# Designing a nanobody against a nucleotidyl transferase domain

The target is a polymerase nucleotidyl transferase domain-containing protein from Enterobacteriaceae.

Target sequence: MMNLSVITEAVCDIILEHCLYGVRVYLFGSALKSIDEANDIDILIVGYVPDVILLRMKINKLQLILPIHLMIISDMEELELDFIENVGGRLLSF

Starting nanobody, numbered sequentially: QVQLQESGGGLVQAGGSLRLSCAASGTVYSIPGAGWYRQAPGKEREFVAAITYGGDTNYADSVKGRFTISRDNAKNTVYLQMNSLKPEDTAVYYCAVLDLDELTGYDRRYWGQGTQVTVSS

Computed backbone of the complex, before any changes:
């Protein structure tokens, strides 16, 4: 889906601009099962983000294209929950 | 801050069913992620099920096909339907949610107090 590709590239660009310290980005939602049928997207960002509020603001602007449900957690929280493995997200390469 | 209130636990015979609820109150945003964990006496806490805001779910192998996690976003409530219960499912069940912490901008984990589920043979 063009909308998923646009959002994915935009998120990667924003992450590269703000978070170069080992941040990992995962995708969840209907888009992982069918790129042609994405109605929304869940995004998980794990790691240290120097200005989390700014990052949220920039990613939130992408919601004009497709609804985005954003989770940003520290490495400590992910270790406690093991959320990535338990939900089965797709890691973005960039 | 988010407070979680679990309910629905109790004593049930093997083969029976229970439905757990986890209601979030306080300063609640979207709860982009939530899950259920359980801890039996003498054991480490273990994952049971998780759900995202968009409805993606996953389950521990030991409960697949018997348990269903769901959520009602309008009520800020997460549910766990437990069918075909076994004595091995006996544990304290804990709800966990991720939700925005305005002070840091990160999502943080909140835990419920736990609800006891006891399955007799």
């Amino acid at each position: 889906m063009m909308n998923l590709s646009v959002i994915t590239e935009a998120v990667c660009d924003i992450i590269l601009e703000h978070c170069l310290y080992g941040v990992r980005v995962y995708l969840f939602g209907s888009a992982l099962k069918s790129i042609d049928e994405a109605n929304d997207i869940d995004i998980l960002i794990v790691g240290y983000v120097p200005d989390v509020i700014l990052l949220r603001m920039k990613i939130n602007k992408l919601q004009l294209i497709l609804p985005i449900h954003l989770m940003i957690i520290s490495d400590m929280e992910e270790l406690e929950l093991d959320f990535i493995e338990n939900v089965g997200g797709r890691l973005l390469s960039f | 801050q988010v407070q979680l209130q679990e309910s629905g636990g109790g004593l049930v015979q093997a083969g029976g069913s229970l439905r757990l609820s986890c209601a979030a109150s306080g300063t609640v945003y979207s709860i982009p992620g939530a899950g259920w964990y359980r801890q039996a006496p003498g054991k480490e806490r273990e994952f049971v099920a998780a759900i995202t805001y968009g409805g993606d779910t996953n389950y521990a192998d030991s409960v697949k096909g018997r348990f269903t996690i769901s959520r009602d976003n309008a009520k800020n409530t997460v549910y766990l339907q437990m069918n075909s219960l076994k004595p091995e499912d006996t544990a304290v069940y804990y709800c966990a949610v991720l939700d925005l912490d305005e002070l840091t901008g990160y999502d943080r984990r909140y835990w419920g107090q736990g609800t006891q589920v006891t399955v007799s043979s």

No binding was measured: every structure and effect here is a computed prediction.

## CDR1, CDR2 and the face around target F83

The first design swaps A34K and I51V, at nanobody positions that only graze target F83. Due to these swaps, the predicted interaction is undermined. Neither new residue holds a steady contact, and the nanobody's T52 and D56 lose hydrogen bonds to the target, suggesting an indirect effect on loop shape. The starting sequence remains the parent, the best design so far.

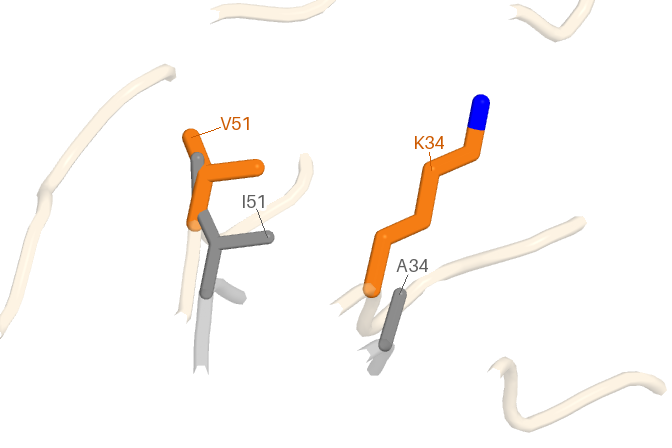
A34K and I51V, with old side chains gray and new ones orange; target residues, blue in these close-ups, are too distant to appear here. Only one of the repeated predictions is pictured each time, with dashes for its possible hydrogen bonds; only those that persist from model to model count as bonds in the text.

Next come G33N in CDR1 and A50I in CDR2. The glycine brushes target M71 and F83, the alanine target F83 and V87. In our computational screen, the pair is predicted to strengthen binding. N33 now rests on target M71, and I50 on target F83 and V87. The larger side chains probably fill space over this hydrophobic patch. Both carry forward into the new parent.

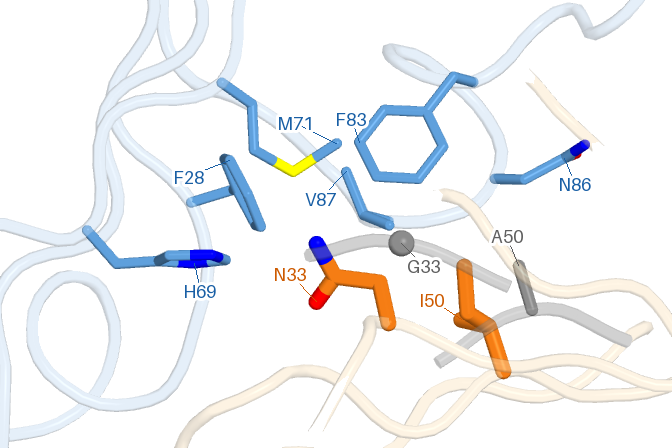
G33N and A50I near target M71, F83 and V87.

Y29H changes a tyrosine that skims target R56, H69 and L70. Its companion, D107Q in CDR3, replaces an aspartate that forms a salt bridge with target R56 and hydrogen-bonds to the target's I72 backbone. With both in place, the model engages the target worse than the parent does. Q107 keeps the backbone bonds but, being neutral, loses the salt bridge, a possible cost. H29 makes no steady contact.

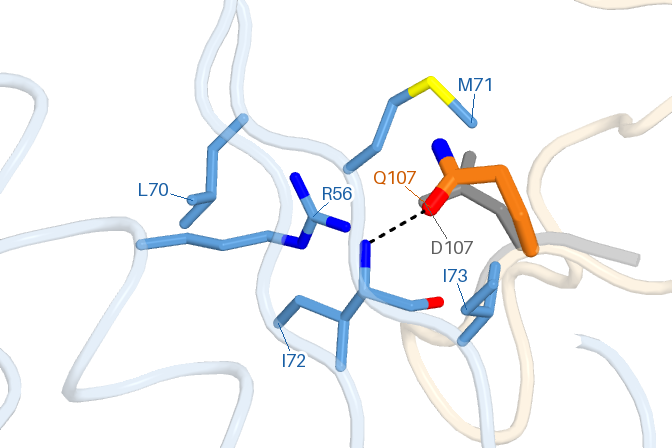
D107Q beside target R56, M71 and I72.

N33I and Y53R alter the residue on target M71 and a CDR2 tyrosine lying against target D40 and H69. The predicted interaction is undermined by the pair. I33 reaches target F28 and F83 as well as M71, while R53 finds no steady partner. Extra hydrophobic contact does not guarantee a better design.

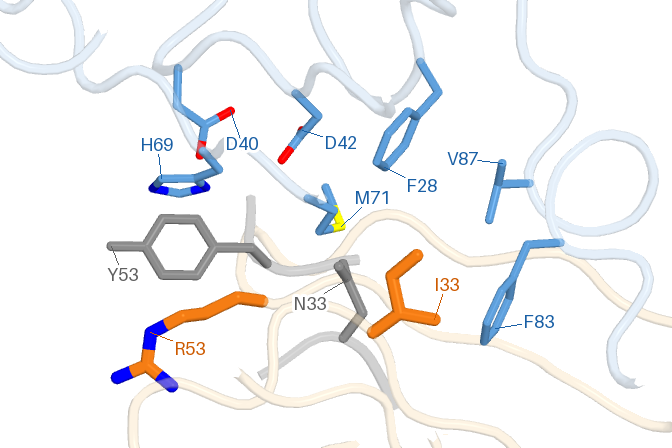
N33I and Y53R near target F28, D40, H69, M71 and F83.

The next design combines N33Q, again at target M71, with G54K and L100S. The glycine lies at the fringe of target N39 and D40, and the leucine grazes target R56. Our screen predicts much weaker binding. The nanobody cannot be placed reliably on the target, so there are no contacts to explain why.

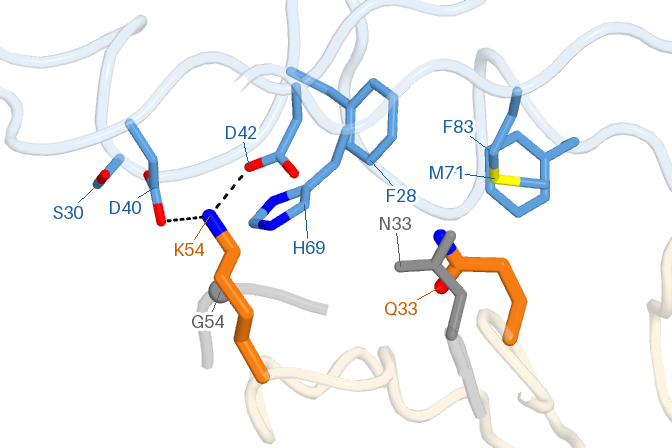
N33Q and G54K, with target D40, H69, M71 and F83.

## CDR3 along target I72

Y106S and D107H change neighbors in CDR3. The tyrosine covers target V52, I72 and I73 and hydrogen-bonds to the target's V49 backbone, while the aspartate pairs with target R56. With these swaps in place, predicted engagement falls far below the parent's. Again no dependable binding arrangement emerges. Removing an aromatic ring and a negative charge together may leave the loop poorly anchored.

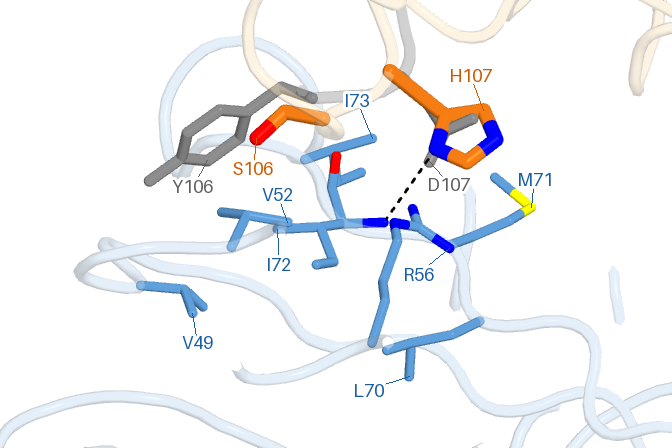
Y106S and D107H, with target V49, V52, R56 and I72.

Y106T revisits that tyrosine, joined by V28I, at a position with no steady contact, and Y53R, at target D40 and H69. Due to the trio, the modelled interaction is undermined. I28 stays out of contact, and R53 touches only target H69. T106 retains just target I72, presumably being too short to span the tyrosine's site.

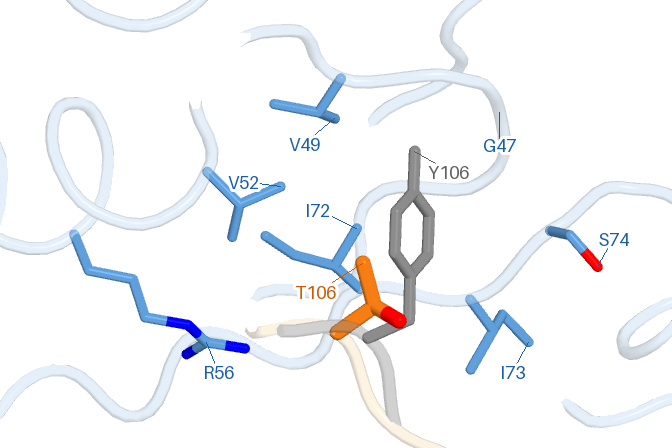
Y106T near target V49, V52, I72 and I73.

Y106F removes only the tyrosine's hydroxyl. It comes with I50T, over target F83 and V87, and Y53N, at target D40 and H69. The screen predicts weaker binding. F106 preserves the packing but loses the bond to target V49, T50 lets go of target F83, and N53 gains a hydrogen bond to target H69 but leaves D40. Any of these losses could matter, and the parent stands.

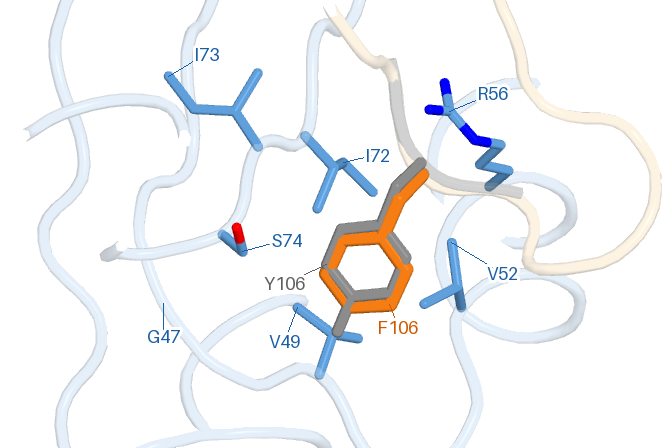
Y106F beside target V49, V52, I72 and I73.

## The acidic helix at target E77 and E80

L100F enlarges the leucine near target R56. R109E reverses the charge of a CDR3 arginine that forms salt bridges with target E77 and E80 and leans on target L81. With both in place, the target is predicted to be engaged about as well as by the parent, which is kept. E109 faces like charges but retains its backbone hydrogen bond to target E77. Meanwhile F100 settles against target R56, and the nanobody's framework R45 pairs with target E80. Either these gains compensate or the original salt bridges contribute little.

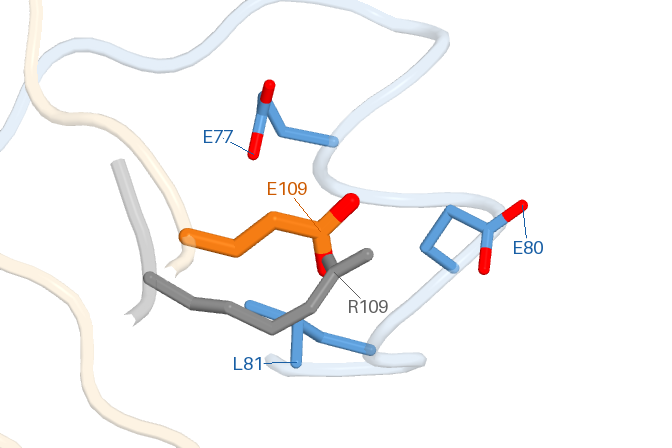
R109E facing target E77, E80 and L81.

R109A trims the same arginine, together with R108K, which only skims target E77, and Y53R, at target D40 and H69. Due to these swaps, the predicted interaction is reinforced. A109 keeps the backbone bond to target E77 and the contact with target L81. K108 stays peripheral, and R53 rests on target H69. The nanobody's Y37 regains a bond to the target's L81 backbone, and its R45 again pairs with target E80. A small residue at 109 may let the framework settle against the helix, though no swap is isolated. All three join the parent.

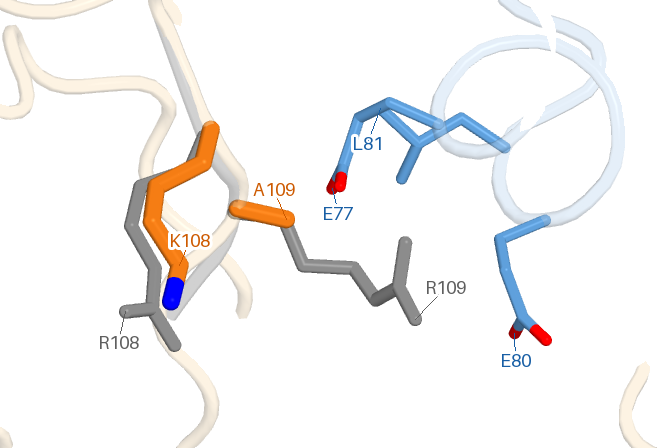
R108K and R109A near target E77, E80 and L81.

## CDR1 and the CDR2 rim

P32G and G35P change CDR1 residues that have no steady target contact in the parent. In our computational screen, they are predicted to strengthen binding. The new residues make no steady contact either, so contacts cannot explain the gain. Glycine frees a backbone and proline restricts it, so the loop may adopt a more suitable shape. This becomes the parent.

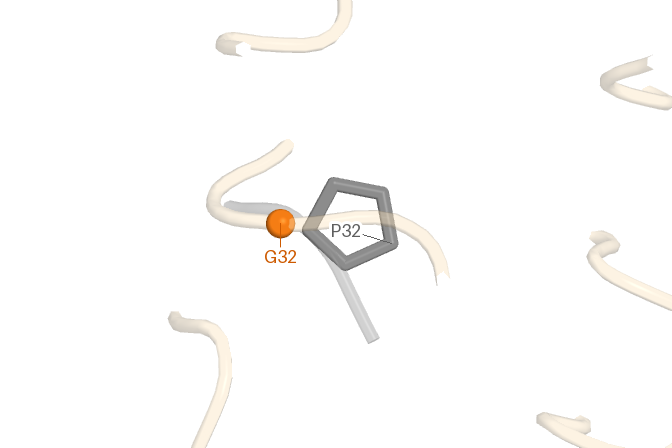
P32G, with no target residue close enough to draw.

N58W replaces a CDR2 asparagine bonded to the target's N86 backbone, and A109R restores the arginine beside target E77 and L81. With these in place, modelled engagement is far worse than the parent's. W58 gives up the hydrogen bond and lies against target G29, K33 and V87. R109 recovers its salt bridge to target E77, but the nanobody's D56 loses its own to target K33. The bulky tryptophan may be crowding that pair apart.

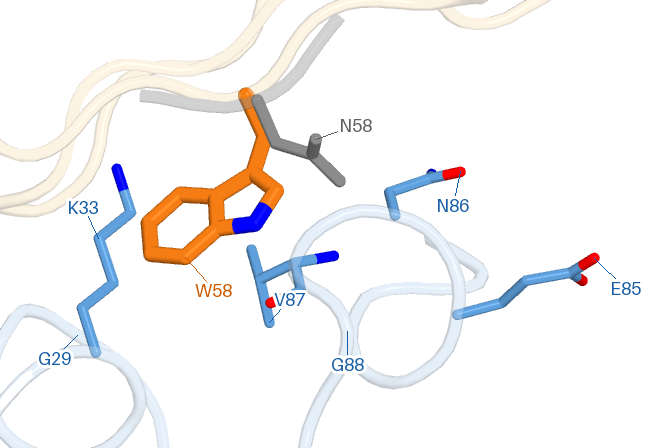
N58W among target G29, K33, N86 and V87.

N33I returns, this time with R53H. In this parent, the asparagine sits on target F28 and F83, and the arginine on target H69. The predicted interaction is severely undermined. I33 adds target M71 and H53 stays on target H69, so the contacts offer no explanation.

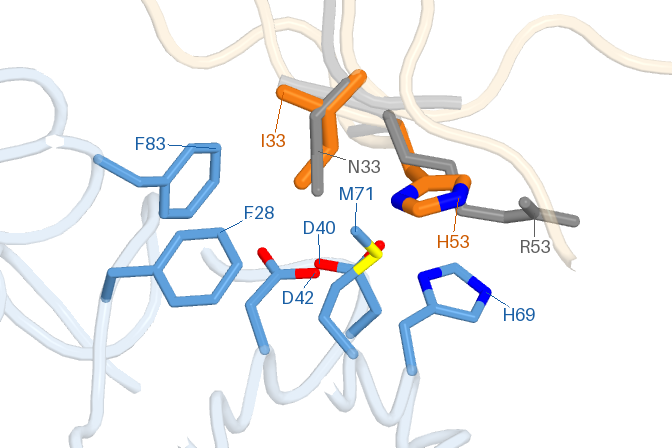
N33I and R53H near target F28, H69, M71 and F83.

## The F83 patch and the turn beside target R56

I50Y changes the isoleucine on target F83 and V87, and G105F a CDR3 glycine whose backbone hydrogen-bonds to target R56. Our screen predicts weaker binding. F105 keeps that bond and adds target V52 and I53, but Y50 loses target F83, and the nanobody's N58 loses its bond to target N86. The rings may be too bulky to seat well.

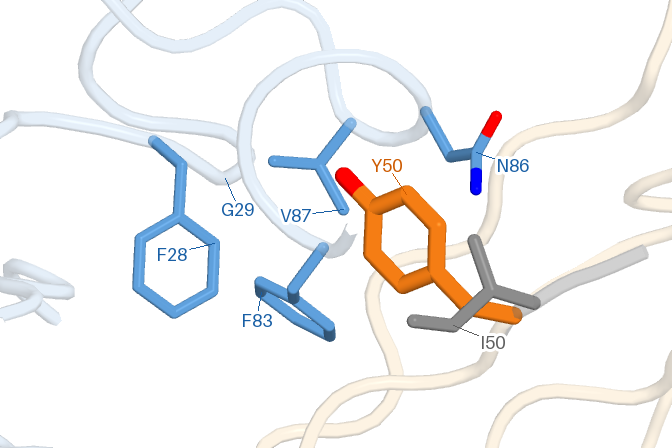
I50Y near target F83, N86 and V87.

D56E and D107E lengthen the aspartates paired with target K33 and R56, respectively, while G105P stiffens the glycine bonded to target R56. With all three in place, predicted engagement is far poorer than the parent's. Both salt bridges and the backbone bonds survive, and P105 adds target V52 and I53. The contacts do not explain the drop, though backbone strain might.

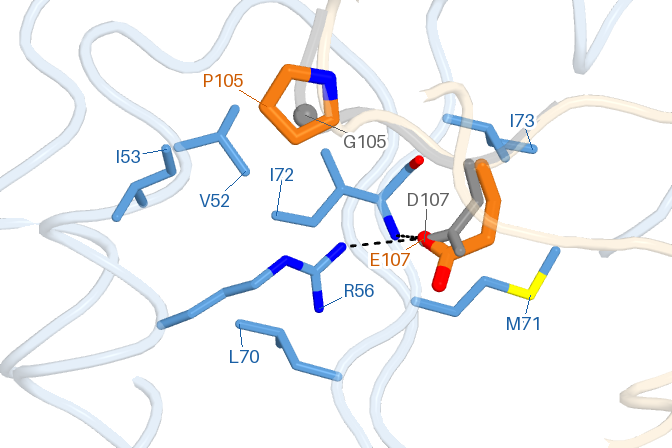
G105P and D107E beside target V52, I53, R56 and I72.

I50F and R53Q revisit the residues at target F83 and H69, while L98N changes a CDR3 leucine nestled against target M71, L81 and F83. Due to these swaps, the modelled interaction is badly undermined. Q53 still touches target H69, but F50 keeps only target V87, and the polar N98 only target M71. Uncovering the hydrophobic patch at target F83 is a likely cause.

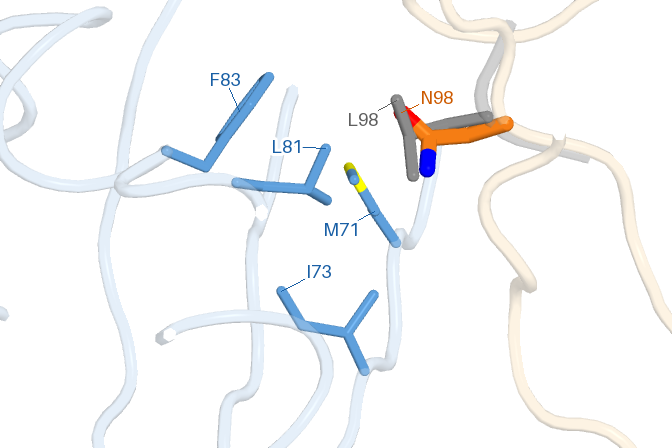
L98N facing target M71, L81 and F83.

T52I replaces a CDR2 threonine resting on target F28, and G105I the glycine bonded to target R56. The screen predicts much weaker binding. I52 adds target V87, but the nanobody's N33 loses target F28. I105 touches target V52 and forfeits the backbone bond. Every design replacing this glycine fares worse, perhaps because the loop needs its flexibility, although other swaps always come along.

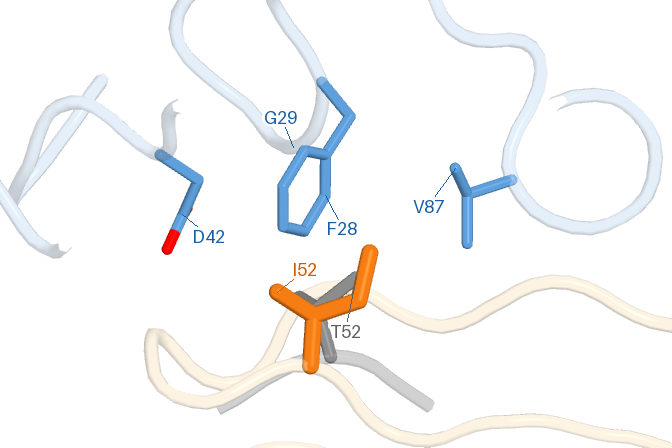
T52I near target F28 and V87.

## What this target wants

The best design carries P32G, G33N, G35P, A50I, Y53R, R108K and R109A. It has a confidently modelled interface and is predicted to bind far better than the start.

Final nanobody: QVQLQESGGGLVQAGGSLRLSCAASGTVYSIGNAPWYRQAPGKEREFVAIITRGGDTNYADSVKGRFTISRDNAKNTVYLQMNSLKPEDTAVYYCAVLDLDELTGYDKAYWGQGTQVTVSS

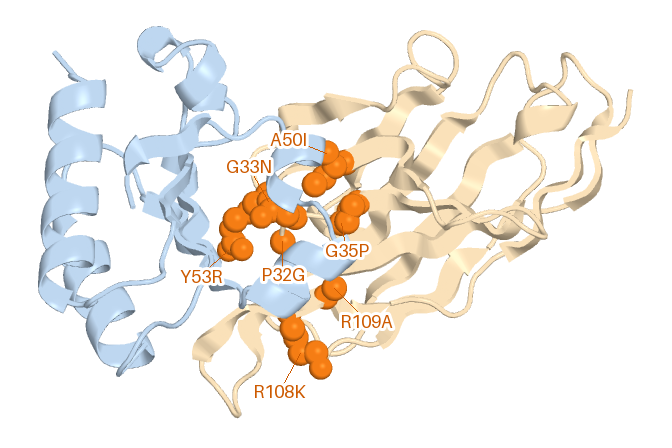
The final complex, with the target pale blue, the nanobody pale orange and changed side chains as orange spheres.

Since every design changes several residues, preferences at single positions are inferences. The predictions favor covering target M71, L81, F83 and V87 with medium-sized aliphatic side chains, the nanobody's I50 and L98. Its N33 and T52 sit nearby on target F28, and its framework Y37 and W111 flank target L81.

In CDR3, they favor glycine at 105, tyrosine at 106 for both ring and hydroxyl, and aspartate at 107 to hold target R56 and the I72 backbone. In CDR2, they favor an acidic D56 opposite target K33 and a compact, polar N58 at target N86. Alanine suffices at nanobody position 109 despite the acidic helix opposite, and the G32 and P35 pair appears to help indirectly.

The predictions argue against aromatic or polar replacements at nanobody position 50, isoleucine at 33, a polar residue at 98, a small one at 106 and anything larger than glycine at 105. Added bulk often makes new contacts with this target without improving predicted binding.